Mutations in a minibinder against a Bacteroidota RNA polymerase sigma-70 factor

Target, the sigma-70 factor or a domain of it: MQNYQLYTDDALLTLLKIDDGQAFNEVYNRYWKMLFSLASSRLRNTHTAEDIIHDVFASLWKNRKNADIHSLQHYLASSTRYLVFKVIRKNAHAHQYAPSDPDIIFEPENSLHNKYLLEFIAREVDTLPEKCRMVFKYSREKGLTNKEIALEMNITSKTVENQINKALHHLRFSMKKILMML

Starting binder: SLEEKEREYREARREFRSTEAVKRLQEILDSPDFDIDDIFDLMASPDIDFDKAKRILKKLLRARRRLQ

Predicted starting complex, target first:
């Protein structure tokens, strides 16, 4: 008899690596409500939010042996937020392209191959001035709108926009520099 | 020889820069409307062979180390 509810996230991750489906079910039960709340706070369509959550967990299972996860909660939240932003961006910019296709949720192979660029971006974000870094993380990691960030940090929405642009400029410059130096 | 190491580096660099992944990344970075979400979209693209670009990048980095 195993009481999976008592296991730490690290223990569950270890069990996932040996194909423990009960550990996977516990991870799902532990986190699905939080992830759904994250996705549905930004999406009008709850079916799209549900599809994103399903795909996040499917990707975790598929990559369970290769993923280097330091914090399970942050990994799942970041994955969810990334896919939510992709859906929102496509709906805002490309109404004539691929309307609300949740299948653009990353495949395990794509997720594995893209982690190096995500790690570079994360390191460059860590070098930003504190206010700039906090605004960028609220926007891109926690999925807050500019208005929500402004309220959270007690600053104006225009200041939020300016800080996001500063972060984007820094990231753009850093990536251009690396490509030029190669 | 030093000449051969330099040729290998230049060839690997040209090969890396010619990959679709690098071309698309450079295009995004040069855009006046740059947004990090364009990078995220690139990373999720099913038609970009990131494995190829990664293999060539490793070749390039090895060639660069040999010149040091």
């Amino acid at each position: 008899m195993q009481n999976y509810q008592l296991y730490t996230d690290d223990a569950l991750l270890t069990l996932l690596k040996i194909d423990d489906g009960q550990a996977f079910n516990e991870v799902y039960n532990r986190y699905w409500k939080m992830l759904f709340s994250l996705a549905s706070s930004r999406l009008r369509n709850t079916h799209t939010a549900e599809d994103i959550i399903h795909d996040v967990f499917a990707s975790l299972w598929k990559n369970r042996k290769n993923a280097d996860i330091h914090s399970l909660q942050h990994y799942l939240a970041s994955s969810t937020r990334y896919l939510v932003f992709k859906v929102i961006r496509k709906n805002a910019h490309a109404h004539q392209y691929a309307p609300s296709d949740p299948d653009i949720i990353f495949e395990p192979e794509n997720s594995l191959h893209n982690k190096y660029l995500l790690e570079f971006i994360a390191r460059e974000v860590d070098t930003l001035p504190e206010k700039c870094r906090m605004v960028f993380k609220y926007s891109r990691e926690k999925g807050l709108t500019n208005k929500e960030i402004a309220l959270e940090m007690n600053i104006t929405s225009k200041t939020v926009e300016n800080q996001i642009n500063k972060a984007l400029h820094h990231l753009r410059f850093s990536m251009k520099k690396i490509l030029m130096m190669l | 020889s030093l000449e051969e190491k330099e040729r290998e580096y230049r060839e690997a660099r040209r090969e890396f820069r010619s990959t679709e992944a690098v071309k698309r990344l450079q295009e995004i970075l040069d855009s006046p409307d740059f947004d990090i979400d364009d990078i995220f979209d690139l990373m999720a693209s099913p038609d970009i062979d990131f494995d190829k670009a990664k293999r060539i990048l490793k070749k390039l980095l090895r060639a660069r180390r040999r010149l040091q």

The site is largely helical. The binder's third helix lies against target L117, L118 and I121, with acidic residues paired to target R140. Its second helix and the following loop cover target L168 to L179, while its first and fourth helices meet the target's C-terminus. All structures and outcomes here are computed predictions, and none comes from an assay.

Trial 1 is F40L+L57E. Binder F40 rests on target Y82, L118 and I121, and binder L57 on target L182. By the model, the variant is less likely to bind than the start, which remains the incumbent. L40 meets target F85 instead, and E57 has no stable partner, suggesting a loss of hydrophobic burial.

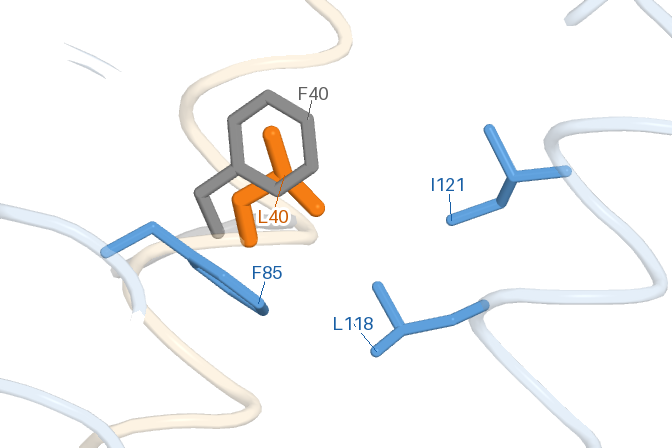
F40L beside target F85, L118 and I121, with the old side chain gray, the new one orange and target residues blue. These views use one predicted model apiece and draw its polar contacts as dashes; a bond that most other predictions lack is treated as absent in the text.

Trial 2, D37S+K54E, replaces an aspartate paired with target R140 and a lysine grazing target H113 and Y116. The modelled likelihood of binding is essentially unchanged, and the start is kept. S37 loses the salt bridge, and E54 only brushes target L112 and Y116. Either both changes matter little or they offset each other.

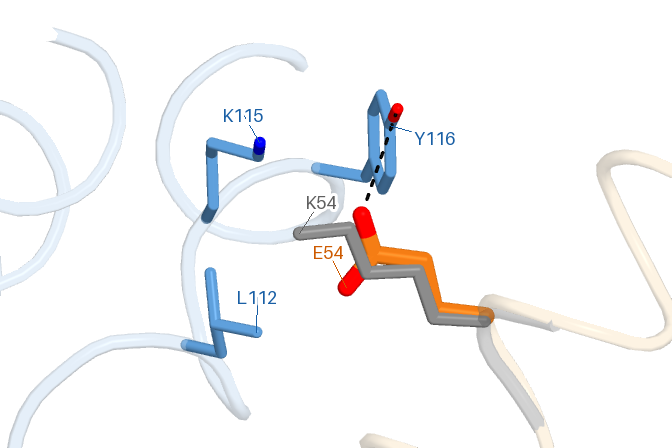
K54E with target L112, K115 and Y116.

Trial 3, D49E+K54E, changes the same lysine along with a loop aspartate that has no lasting target contact. This design is more likely to bind, by the model, and becomes the incumbent. E49 also lacks a partner, but E54 hydrogen-bonds to the backbone of target N114 and K115. A carboxylate plausibly suits this loop's amides, although neither mutation is tested alone.

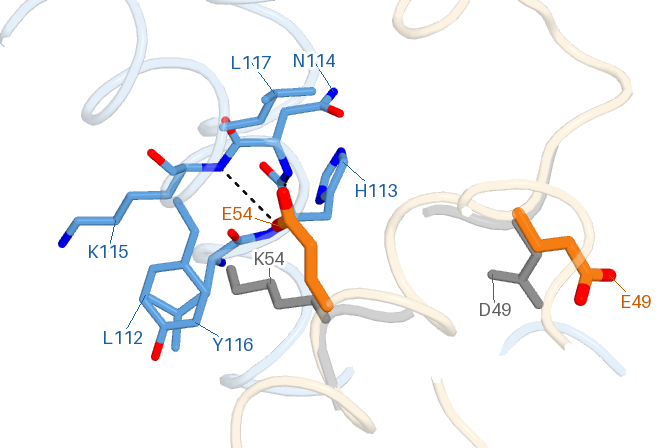
D49E+K54E with target residues L112 through L117.

Trial 4 is D41W+M43F. Binder D41 skims target R81, while M43 sits against target N114, L117 and L118. The model finds binding less likely. W41 reaches target L38, R42 and R81, and F43 contacts target F85, L117, L118 and I121. Binder D35 and I36 both lose target R140, so the added bulk may unseat the start of the third helix.

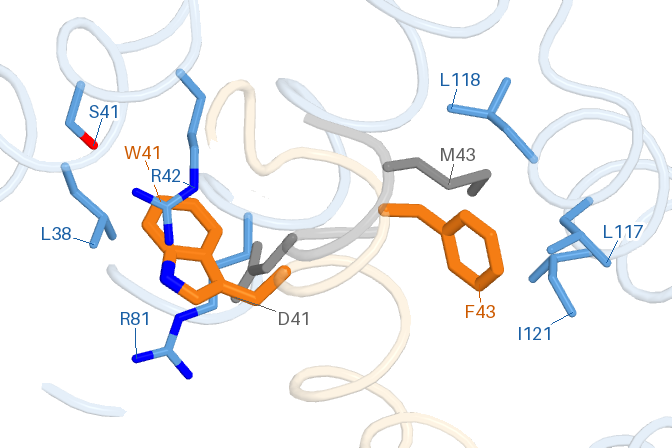
D41W+M43F among target L38, R42, R81, L117, L118 and I121.

Trial 5, Q26E+A44N, alters residues in marginal contact with target L179 and R42, respectively. Predicted binding is less likely than for the incumbent. E26 stays peripheral, while N44 hydrogen-bonds with target R42 and R81 and touches V84. Binder D35 and I36 again lose target R140, perhaps because a larger residue displaces their end of the helix.

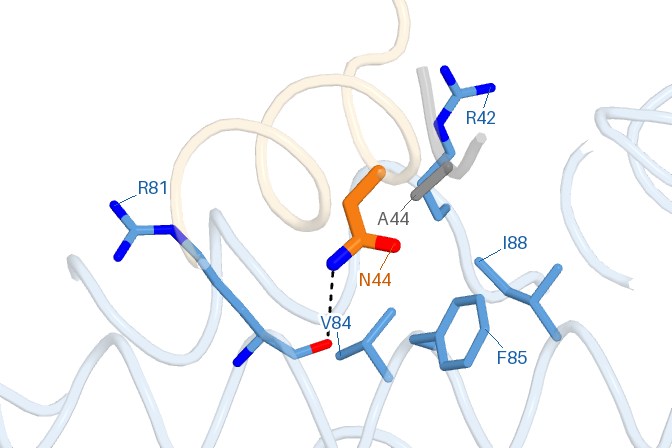
A44N near target R42, R81, V84 and F85.

Trial 6 is R17M+F40Y. In the incumbent, R17 hydrogen-bonds to the backbone of target L179, M180 and L182, and F40 leans on target F85. By the model, the variant is more likely to bind, and both mutations carry forward. M17 merely grazes target L179. Y40 lies against target R42, R81, F85 and L118, and its backbone hydrogen-bonds to R42. Tyrosine's polar-tipped ring may suit this partly charged, partly hydrophobic patch, though its effect cannot be separated from that of R17M.

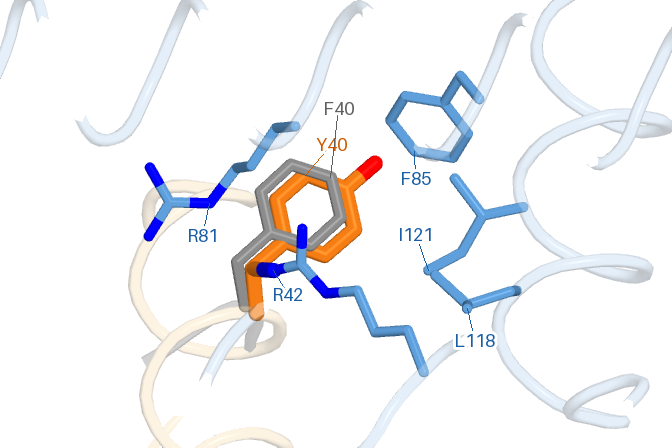
F40Y among target R42, R81, F85, L118 and I121.

Trial 7 is L29M+E54K. Binder L29 covers target R172, M175 and K176, and E54 now only skirts target N114 to Y116. Binding becomes far less likely in the model. M29 keeps the backbone hydrogen bond to target R172 but no longer packs against it, and K54 meets target H113. A poorer fit at 29, the charge reversal near target K115, or both could be responsible.

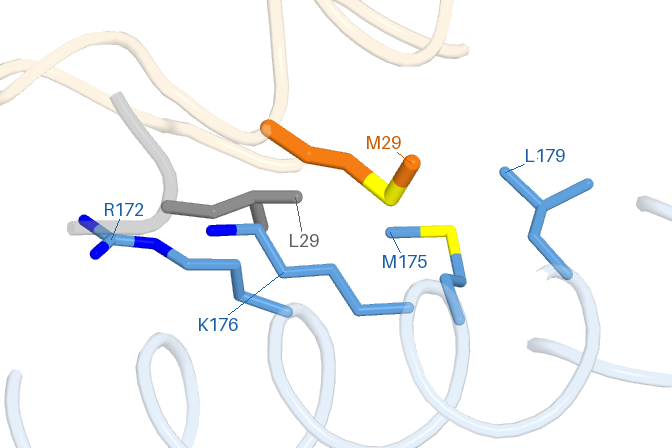
L29M with target R172, M175, K176 and L179.

Trial 8, L25Y+F34I, replaces a leucine touching target L179 and a phenylalanine lying across target L168, R172 and M175. The model makes this variant far less likely to bind. It cannot be placed reliably on the target, so no new contacts are available to explain the result.

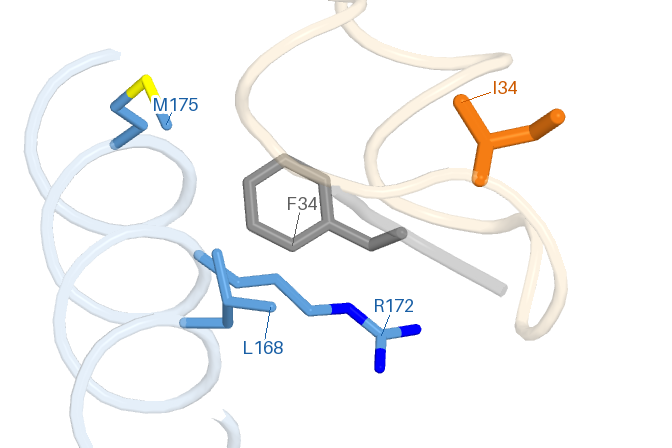
F34I overlaid on the incumbent's pose, with target L168, R172 and M175.

Trial 9 is R13H+L57F. Both original residues touch target L182, with R13 hydrogen-bonding to its backbone and L57 also reaching target Y116. Binding is predicted to be about as likely as before, and the incumbent stays. H13 and F57 reproduce those contacts, which may explain the tolerance.

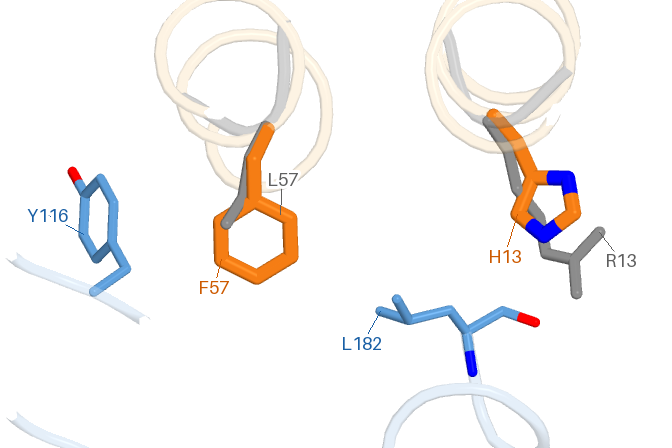
R13H+L57F beside target Y116 and L182.

Trial 10 is F50Q+L60V. Binder F50 has only glancing contact with target L117, and L60 rests on target L182. The variant is less likely to bind, by the model. The binder shifts, with Q50 meeting target H113 and V60 retaining target L182. The larger hydrophobic residues may help position the fourth helix, but the contacts offer no clear cause.

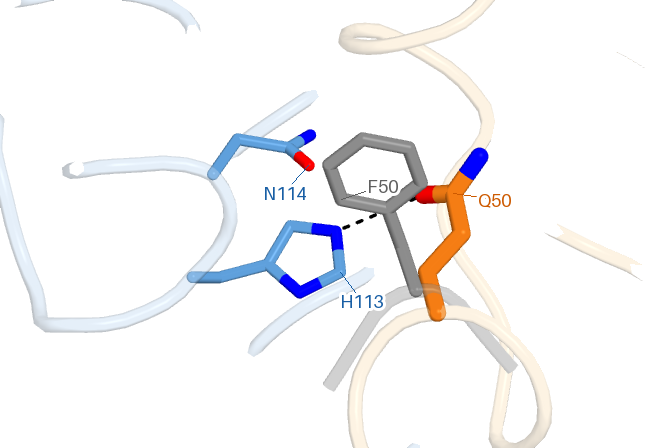
F50Q near target H113 and N114.

Trial 11, L29Q+D51Q, changes the leucine over target R172, M175 and K176 and an aspartate salt-bridged to target R44. The modelled chance of binding falls sharply. In a shifted pose, Q29 gains a hydrogen bond to the backbone of target M175 but stops packing against R172, and Q51 trades its salt bridge for contact with target H113. Either loss could outweigh the new bond.

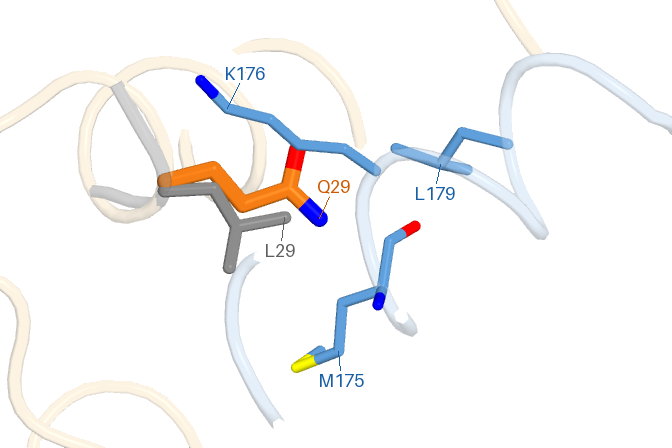
L29Q with target M175, K176 and L179.

Trial 12 is F34L+D37E. Binder F34 spans target L168, R172 and M175, and D37 pairs with target R81 and R140. According to the model, binding is far less likely. L34 loses target M175. E37 keeps its salt bridges and hydrogen-bonds to target S78, but binder D35 and I36 lose target R140. The missing ring or the longer acid may disturb this part of the interface.

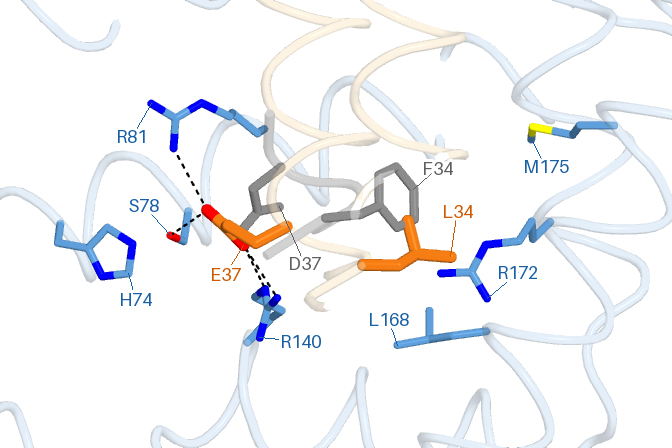
F34L+D37E with target S78, R81, R140, L168, R172 and M175.

Trial 13, F16W+R64E, replaces a ring set against target L182 and an arginine brushing target M181 and L182. This design is much less likely to bind, by the model. W16 contacts target L179 instead, E64 stays marginal, and binder L57 loses target L182. The larger ring may disrupt packing around the target's last residue, whose terminal carboxylate could also repel E64.

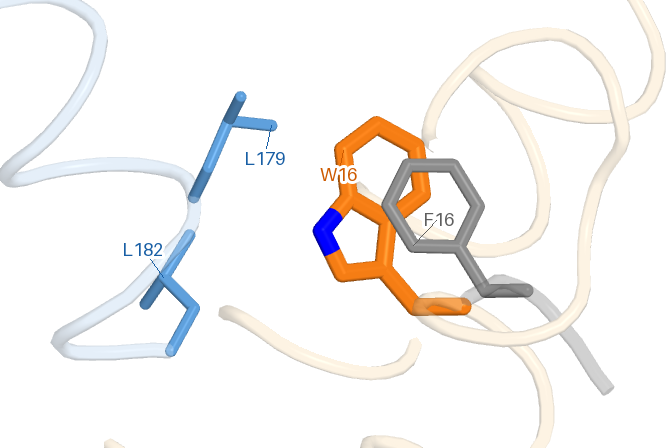
F16W beside target L179 and L182.

Trial 14, M43L+R64L, changes that arginine and the methionine lying on target L117 and L118. The model rates binding as less likely. L43 keeps the same partners and L64 remains peripheral, so local contacts explain little. Elsewhere, binder D37 loses target R140 and binder D41 switches from target R81 to R42, hinting at a repositioned third helix.

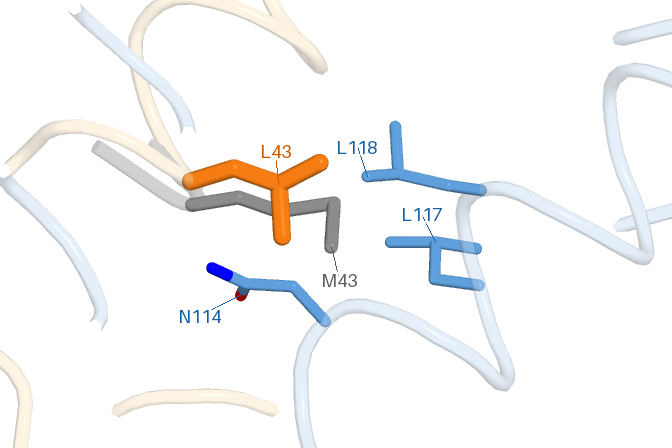
M43L with target N114, L117 and L118.

Trial 15 is Y40R+E54K. Binder Y40 contacts target R42, R81, F85 and L118, while E54 lightly touches target N114 to Y116. By the model, the variant is less likely to bind. R40 hydrogen-bonds to target S41 but gives up R81, F85 and L118 and sits close to the like-charged R42. K54 only grazes target H113. Lost packing and repulsion are plausible causes, though the reversion at 54 may contribute.

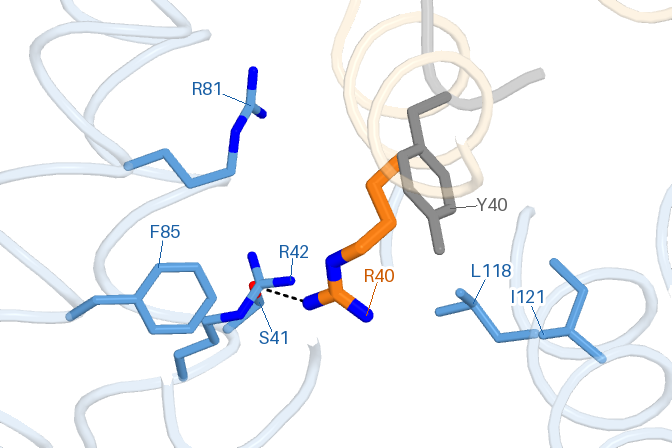
Y40R among target S41, R42, R81, F85 and L118.

The best design overall is the incumbent from trial 6, carrying R17M+F40Y+D49E+K54E. By the model it is more likely to bind than the start, and its interface is predicted with confidence.

Final binder: SLEEKEREYREARREFMSTEAVKRLQEILDSPDFDIDDIYDLMASPDIEFDKAERILKKLLRARRRLQ

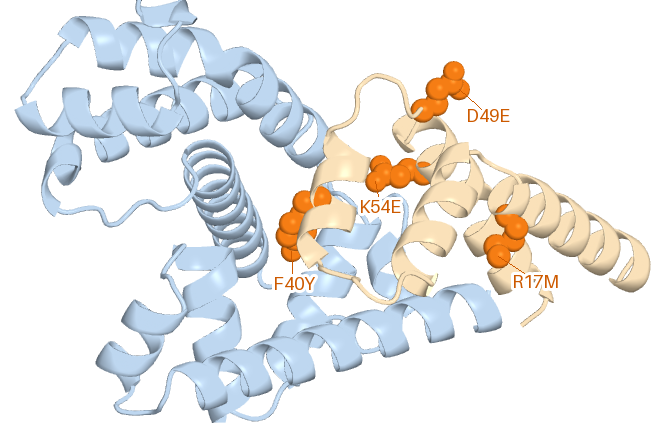
The final complex, with the target pale blue, the binder pale orange and the side chains of R17M+F40Y+D49E+K54E as orange spheres.

The predictions favor a hydrophobic binder face edged with acids, although paired mutations leave each single-position preference an inference. Binder L25, L29 and F34 cover target L168 to L179, and every variant replacing the leucine at 29 or the ring at 34 fares far worse. Binder I36, I39 and M43 supply aliphatic packing around target L117, L118 and I121, while tyrosine at 40 appears to suit target R42, R81 and F85. Binder F16, L57 and L60 surround target L182, where histidine at 13 and phenylalanine at 57 are tolerated together.

Acids at binder positions 30, 35, 37, 41 and 51 complement target K176, R140, R81 and R44, and glutamate at 54 is tentatively favored. The predictions argue against extra bulk at binder 16, 41, 43 or 44, positive charge at 40, and new contacts gained at the expense of the hold that binder D35 and I36 have on target R140.